Target, a DUF4468 domain-containing protein from Chryseobacterium: MKQMLIFLLFILSYFFHAQELQLVDGDYTYTKVLETNKSKIDTYKTLKKWLNNSSTKSKYVIDQDDFETGLLSFNETLPEREFIYLQTSQVSYKVNIEIKDNKIRFRVNNIILKNNIGGLASFTQSYAYLITNIEKENSKYEESKKLMDGESKPRIKKKYEYDFNNARNNLRSLTELDTLIKNQILFNQNLIMEKLNENDDW

Starting minibinder: MKEVVSSFKIDGVEVEIYDADLKKNQEKAFKQIEKLGDSASPSQIPLMRAILKAIRKVYKKKGDKLLDKVLDKALDKLDKKQ

Folding the sequences together gives this model.
């Protein structure tokens, strides 16, 4: 029985990886409607308690808190990391939870990558920029592979091989960052649903 | 809070340049500038060059010869990759 539960969780993780974010008004957005077994007020209280008591490496900063409209939103900033193919990045996004009796709408948008250059400058990239760069590097990867495979002159082939290896490395780094973002979004969704499905006192 | 003294947008990327105290941030700043010069892929070179030039423009008036050298070296590396 436990082996079947572990297998089901593994399959659900693969389904999470398959979901793409959707463009909504120019902003890549993850949205999921999730069933609960709690009233609006109980869900709100549970989520507020969770946010107030949360002690994670990520920081939650409440942005909107409106019980009457059923809206609870917060920004999450992931720990700074040396991960993007060039420099240190700090990923942040906004989590929006719309609360009704027996369901929530979990939505993540405003995904931002911010890089700092020793306190002298910063530059901010949207998730759209990440996706565009992945597409660029994939095109370079495919073109350089075709040119490399079709070239018989050693000196020219080495040039194409350099371009191919560069595109491959960049594509790997960018896709790893994309995966990290998607995994963190789904981790938050699962954590919230675990909290909402707990029996506080039976 | 750091004062933003220059800001611009290039290819959908928002850039802000701060008026920062170099003495308190010097080692980290040099490391990050070198990393930009060393690590830029061809597709990022226009963005990285614009950022480094903007930093140089703001900080050249402060007369830090070491920062000027680090910036010029990183810019030269970007030019050679191109």
């Amino acid at each position: 029985m436990k082996q079947m539960l572990i297998f089901l969780l593994f399959i659900l993780s693969y389904f999470f990886h398959a979901q793409e974010l959707q463009l909504v008004d120019g902003d890549y957005t993850y949205t999921k409607v999730l069933e609960t077994n709690k009233s609006k007020i109980d869900t709100y209280k549970t989520l507020k308690k969770w946010l107030n008591n949360s002690s994670t490496k990520s920081k939650y900063v409440i942005d909107q808190d409106d019980f009457e409209t059923g809206l609870l939103s917060f920004n999450e900033t992931l720990p700074e990391r040396e991960f993007i193919y060039l420099q240190t990045s700090q990923v942040s996004y906004k989590v929006n939870i719309e609360i009704k009796d027996n369901k929530i709408r979990f939505r993540v948008n405003n995904i931002i990558l911010k890089n700092n250059i020793g306190g002298l400058a910063s530059f901010t990239q949207s998730y759209a920029y990440l996706i565009t760069n992945i597409e660029k590097e994939n095109s370079k990867y495919e073109e350089s592979k075709k040119l490399m495979d079709g070239e018989s002159k050693p000196r020219i082939k080495k040039k194409y091989e350099y371009d191919f290896n560069n595109a491959r490395n960049n594509l790997r780094s960018l896709t790893e960052l994309d995966t990290l973002i998607k995994n963190q979004i789904l981790f938050n969704q699962n954590l919230i649903m675990e909290k909402l499905n707990e029996n506080d006192d039976w | 809070m750091k004062e933003v003294v220059s800001s611009f947008k290039i290819d959908g990327v928002e850039v802000e340049i701060y008026d920062a105290d170099l003495k308190k941030n010097q080692e980290k700043a040099f490391k990050q500038i070198e990393k930009l010069g060393d690590s830029a892929s061809p597709s990022q070179i226009p963005l990285m060059r614009a950022i480094l030039k903007a930093i140089r423009k703001v900080y050249k008036k402060k007369g830090d010869k070491l920062l000027d050298k680090v910036l010029d070296k990183a810019l030269d590396k970007l030019d050679k990759k191109q």

All complexes described here were modeled, and every binding outcome is a prediction drawn from those models rather than a measurement.

Step 1 changed the binder with M1D and S43D. M1 had no steady target contact, while S43, in helix 2, hydrogen-bonded to the target's E137. Predicted binding was essentially unchanged. D43 formed salt bridges with the target's K136 and K140, and binder E16 gained one with target K114, but binder V13 lost target Y129. The gains and losses may have balanced, and the starting design remained the parent sequence.

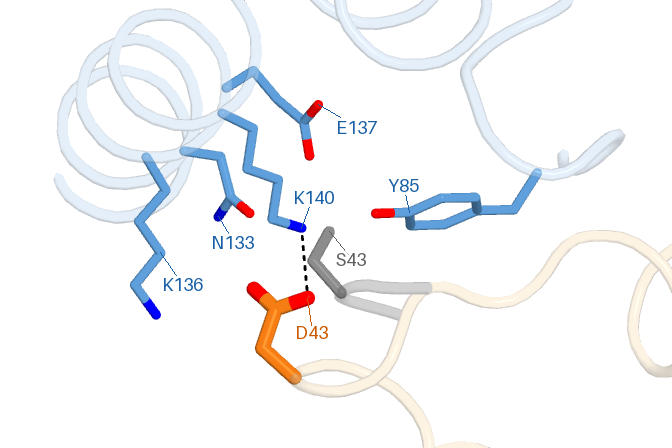
S43D near target K136, E137 and K140, with the old side chain in gray, the new one in orange and target residues in blue. Only one of the repeated predictions is pictured each time, with dashes for its possible hydrogen bonds; the text goes by what most predictions agree on, which may be fewer bonds.

Step 2 made E14N and S39N. E14, in strand 2, paired its backbone with the target's T124, and S39, in helix 1, grazed target Y85 and L86. The design ranked about level with the parent sequence and was set aside. N14 kept the pairing, which needs no particular side chain, and N39 rested against Y85.

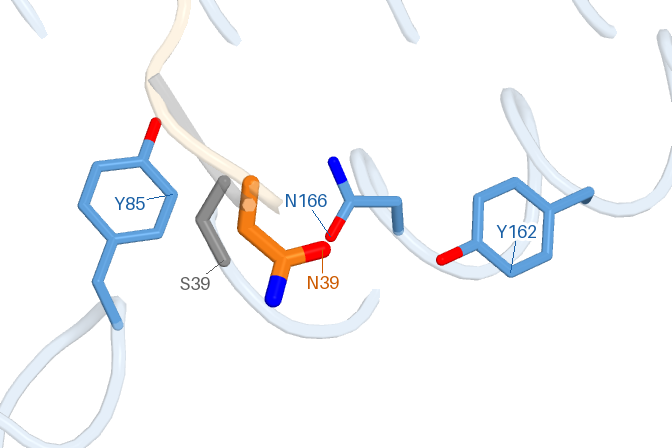
S39N near target Y85, Y162 and N166, with the old binder overlaid on the new pose.

Step 3 combined Q32R and A40Q. Q32, in helix 1, lay against the target's I117, and loop residue A40 brushed target L86. Predicted binding held steady, so neither change was kept. R32 reached target E82 for a salt bridge, hydrogen-bonded to the L86 backbone and touched L86 and G118, while Q40 only grazed target Q87. Losing the I117 contact, along with binder L22's contact with target L120, may have offset these additions.

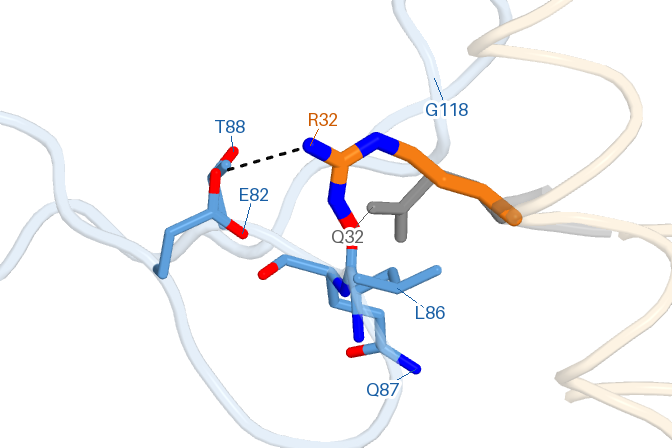
Q32R near target E82, L86 and G118, with the old binder overlaid on the new pose.

Step 4 introduced E16A and L36Y. E16, in strand 2, paired its backbone with the target's S122, and L36, in helix 1, packed against target I117. This design was predicted to bind more weakly and was dropped. A16 kept the pairing, and Y36 touched target Q87 as well as I117, so the contacts offered no clear explanation.

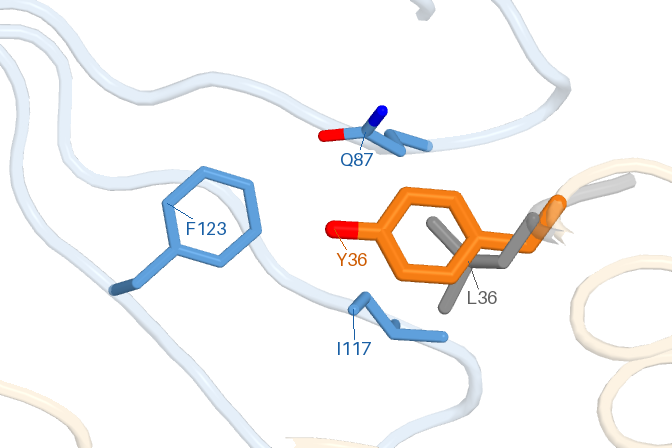
L36Y near target Q87, I117 and F123, with the old binder overlaid on the new pose.

Step 5 paired Q32S, at the contact with target I117, with S43D, at the hydrogen bond to target E137. Predicted binding improved, and this design became the parent sequence. S32 still touched I117, and D43 formed a salt bridge with target K136. Binder E16 gained its salt bridge with target K114, while binder K35 packed against target Y85 and binder S39 made a backbone hydrogen bond to it. Since S43D had brought no gain alongside M1D, the small serine may have helped helix 1 settle against the target, though neither change was tested alone.

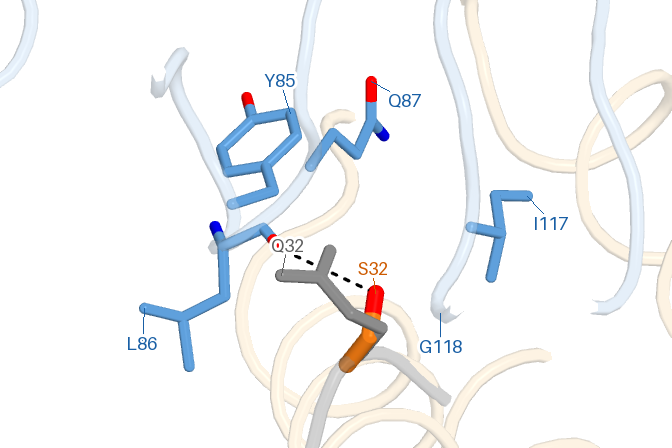
Q32S near target Y85, L86 and I117, with the old binder overlaid on the new pose.

Step 6 made V5I and V13T. V5, in strand 1, had no steady target contact, and V13, in strand 2, packed against the target's F123. The design ranked worse and was discarded. I5 made no lasting contact either, T13 still met F123, and binder S39 lost its hydrogen bond to target Y85. Threonine resembles valine in shape, but its hydroxyl may have been a poor match for the nonpolar ring.

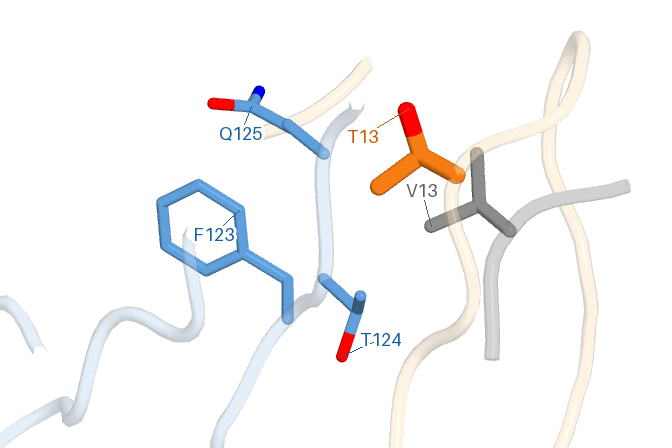
V13T near target F123, T124 and Q125.

Step 7 tried I33T and Y59F. I33, in helix 1, lightly touched the target's I117 and L120, and Y59, in helix 2, lay against L120. Predicted binding stayed about the same, as did the parent sequence. Both new residues kept those contacts, suggesting that the ring at position 59 mattered more than its hydroxyl.

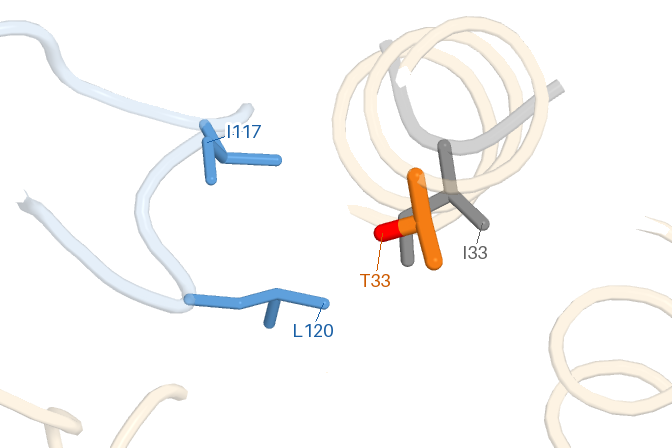
I33T near target I117 and L120.

Step 8 combined E16V and S32L. E16 held the salt bridge to target K114 and the backbone pairing with target S122, while S32 touched target I117. The pair was expected to hurt binding and was not kept. V16 retained only the pairing. L32 added contact with target L86, but binder A29 lost target G118 and L120. The missing charge could have been responsible, as could a bulkier residue 32 displacing helix 1.

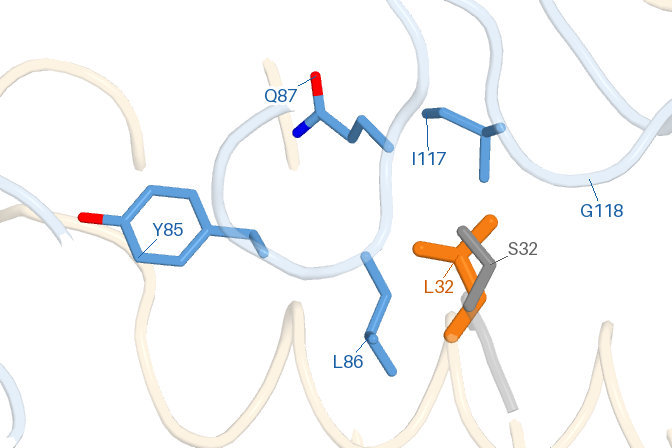
S32L near target L86, I117 and G118.

Step 9 made E16V, again at the salt bridge to target K114, together with K35E. K35, in helix 1, packed against the target's Y85 and L86. The design ranked far worse and was dropped. V16 lacked the salt bridge and E35 only grazed Y85. Binder D43 also lost target K136, and binder L47 lost target F123. Lysine's long carbon chain probably suited the hydrophobic Y85 and L86 better than a shorter, acidic side chain, although E16V may have shared the blame.

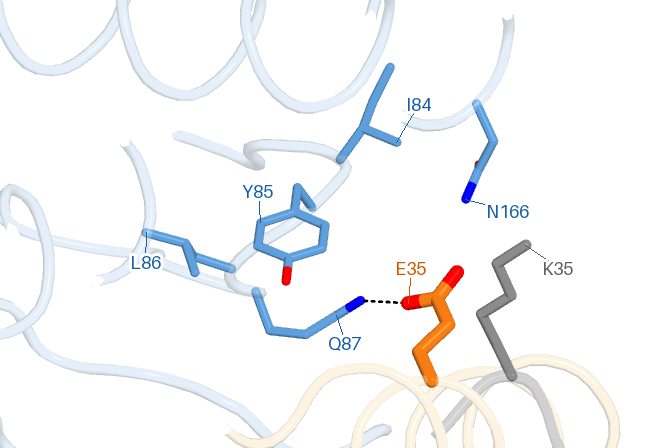
K35E near target Y85, L86 and Q87.

Step 10 introduced K31Y and Y59V. K31, in helix 1, brushed the target's L86, and Y59 lay against target L120. Predicted binding was reduced, so the parent sequence stood. Y31 packed against L86, but V59 had no steady target contact. Given that phenylalanine had been tolerated at 59, valine was plausibly too short to cover L120.

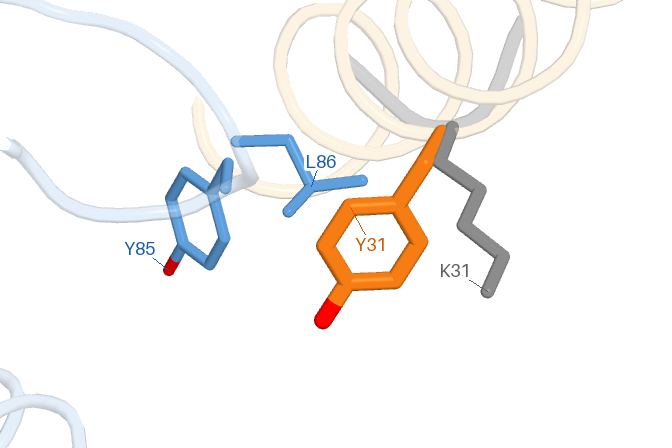
K31Y near target Y85 and L86, with the old binder overlaid on the new pose.

Step 11 made E16Y and L36I, replacing the residues that bridged to target K114 and packed against target I117. The design was predicted to bind worse and was set aside. I36 kept I117 and Y16 still paired with target S122, but the salt bridge was gone. Binder E14 lost its pairing with target T124, and binder K35 and S39 lost interactions with target Y85. Either change might have loosened the fit.

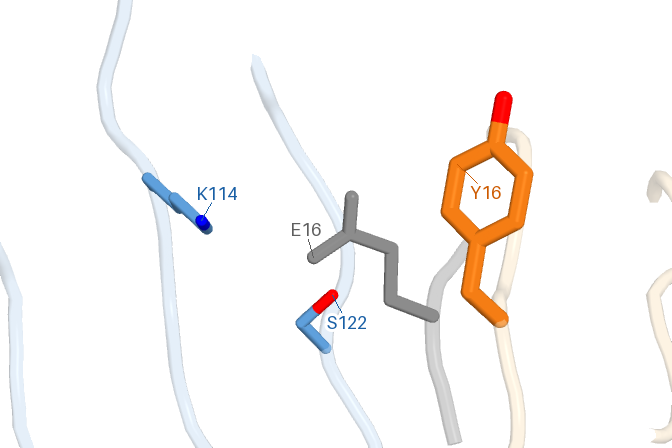
E16Y near target K114 and S122.

Step 12 combined E16A, at the same salt bridge, with L22Y, in a loop that grazed the target's L120. The design ranked about the same and was not adopted. A16 gave up target K114, while Y22 packed against L120 and binder A29 lost touch with it. Either the tyrosine compensated, or the salt bridge was worth less than the other changes at 16 suggested.

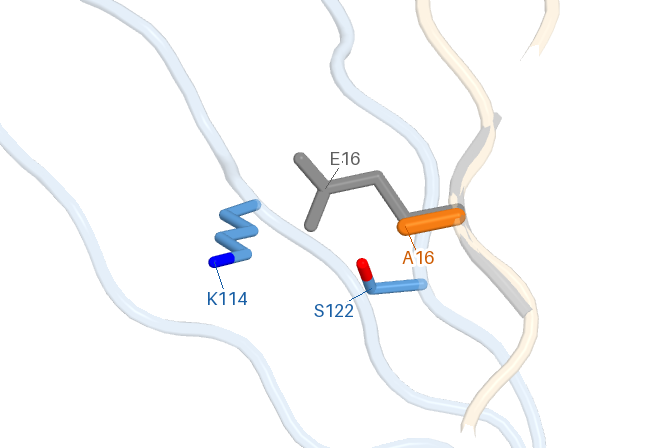
E16A near target K114 and S122.

Step 13 changed neighbors in strand 2 with E16L and I17F. E16 bridged to target K114, and I17 lightly touched target L120 and A121. Predicted binding fell sharply, and both changes were dropped. F17 packed against A121, but the binder shifted its pose. The salt bridge disappeared, as did binder E14's pairing with target T124, binder Y18's packing on L120 and binder K35's on target Y85. The larger ring may have pushed the strand out of position.

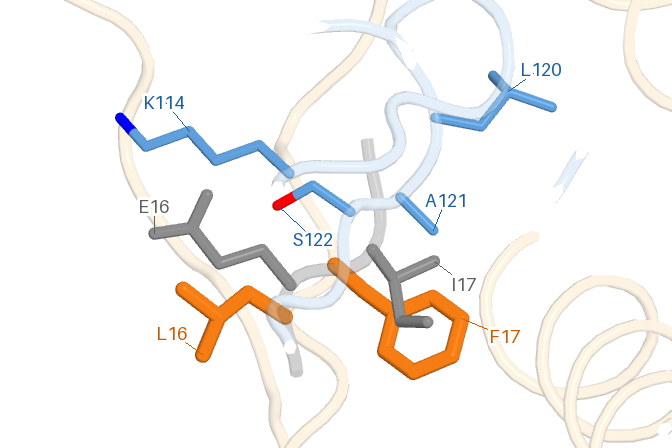
E16L and I17F near target K114, L120, A121 and S122.

Step 14 tried S32Y and S39R. S32 touched the target's I117, and S39 both packed against and hydrogen-bonded to target Y85. The design ranked worse and was discarded. Y32 added contact with target Q87, and R39 traded the Y85 hydrogen bond for bonds to target Y162 and N166. As with leucine, a large residue at 32 may have fitted less well than serine, though R39's effect could not be separated.

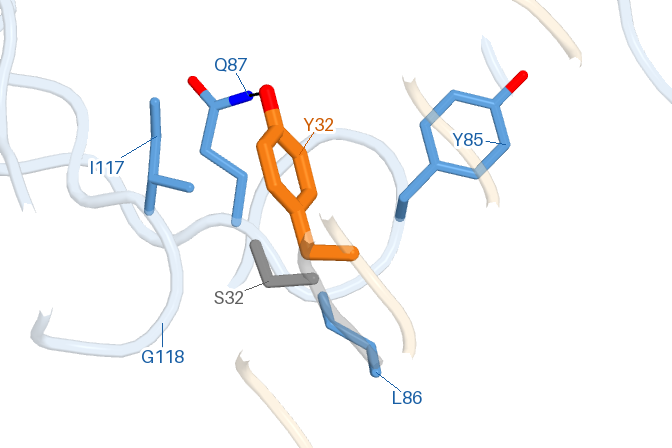
S32Y near target Q87, I117 and G118.

Step 15 made I10V and L67M. I10, in strand 1, had no steady target contact, and L67, in helix 3, only brushed the target's L120. The design was predicted to bind more tightly and became the parent sequence. V10 stayed clear of the target, while M67 and binder I33 now packed against L120. Flexible, unbranched methionine probably helped enclose that leucine, though I10V could have contributed from within the binder.

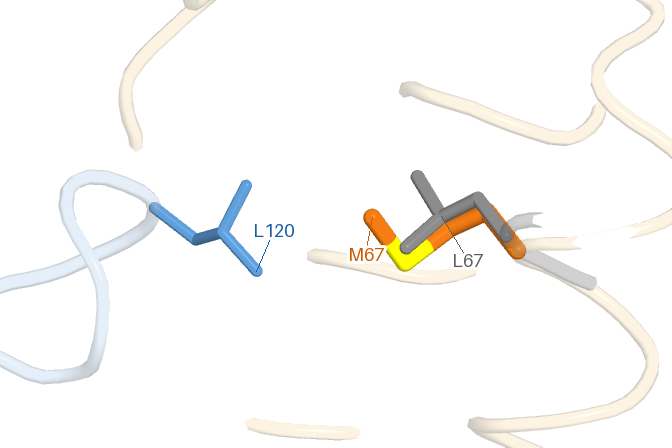
L67M near target L120.

Step 16 paired Y18F with S39A. Y18, in strand 2, paired its backbone with target L120, packed along L120, A121 and S122, and hydrogen-bonded to S122. S39 rested against target Y85. Predicted binding was reduced, and neither change was kept. Both new residues preserved the packing, but F18 could not make the side-chain hydrogen bond. That loss was a likely cause, even though binder E16 gained a hydrogen bond to S122 and S39A might also have mattered.

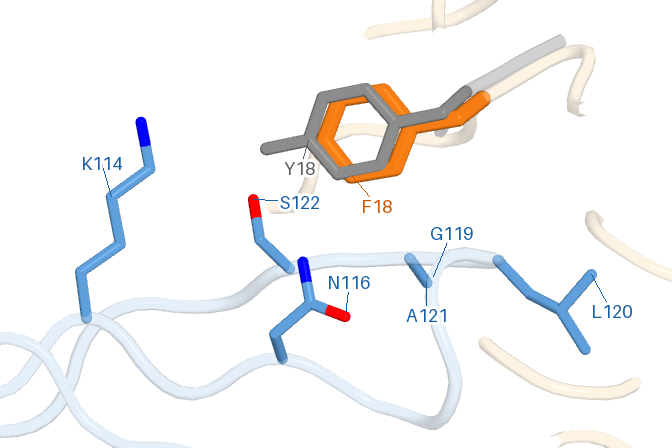
Y18F near target L120, A121 and S122.

The best design came from step 15 and carried I10V, Q32S, S43D and L67M. It ranked far better than the start, with a confidently predicted interface.

Final sequence: MKEVVSSFKVDGVEVEIYDADLKKNQEKAFKSIEKLGDSASPDQIPLMRAILKAIRKVYKKKGDKLMDKVLDKALDKLDKKQ

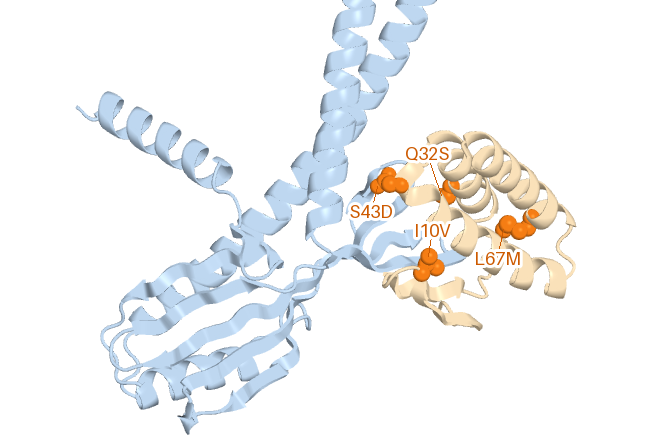
The final complex, with the target in pale blue, the binder in pale orange and side chains that differ from the start as orange spheres.

Overall, the predictions favored a binder strand that paired with the target's L120, S122 and T124 through binder residues 18, 16 and 14, with nonpolar side chains covering the neighboring surface. Binder L22, A29, I33, I55, Y59 and M67 surrounded target L120, binder V13, L47, M48 and I51 met target F123, and binder L36 and I51 met target I117. The preferred designs had an aromatic ring at 59, methionine at 67, tyrosine with its hydroxyl at 18, a small serine at 32 and lysine at 35 against target Y85 and L86. Acidic residues at 16 and 43 matched target K114 and K136, although alanine at 16 was tolerated alongside L22Y.

Since changes came in pairs, the warnings were likewise inferences. The predictions argued against replacing S32 with bulky hydrophobic residues or E16 with larger nonpolar or aromatic ones, and against phenylalanine at 17, a polar residue at 13, an acid at 35 or a short side chain at 59. New contacts often brought no predicted gain when existing strand pairing or packing was lost with them.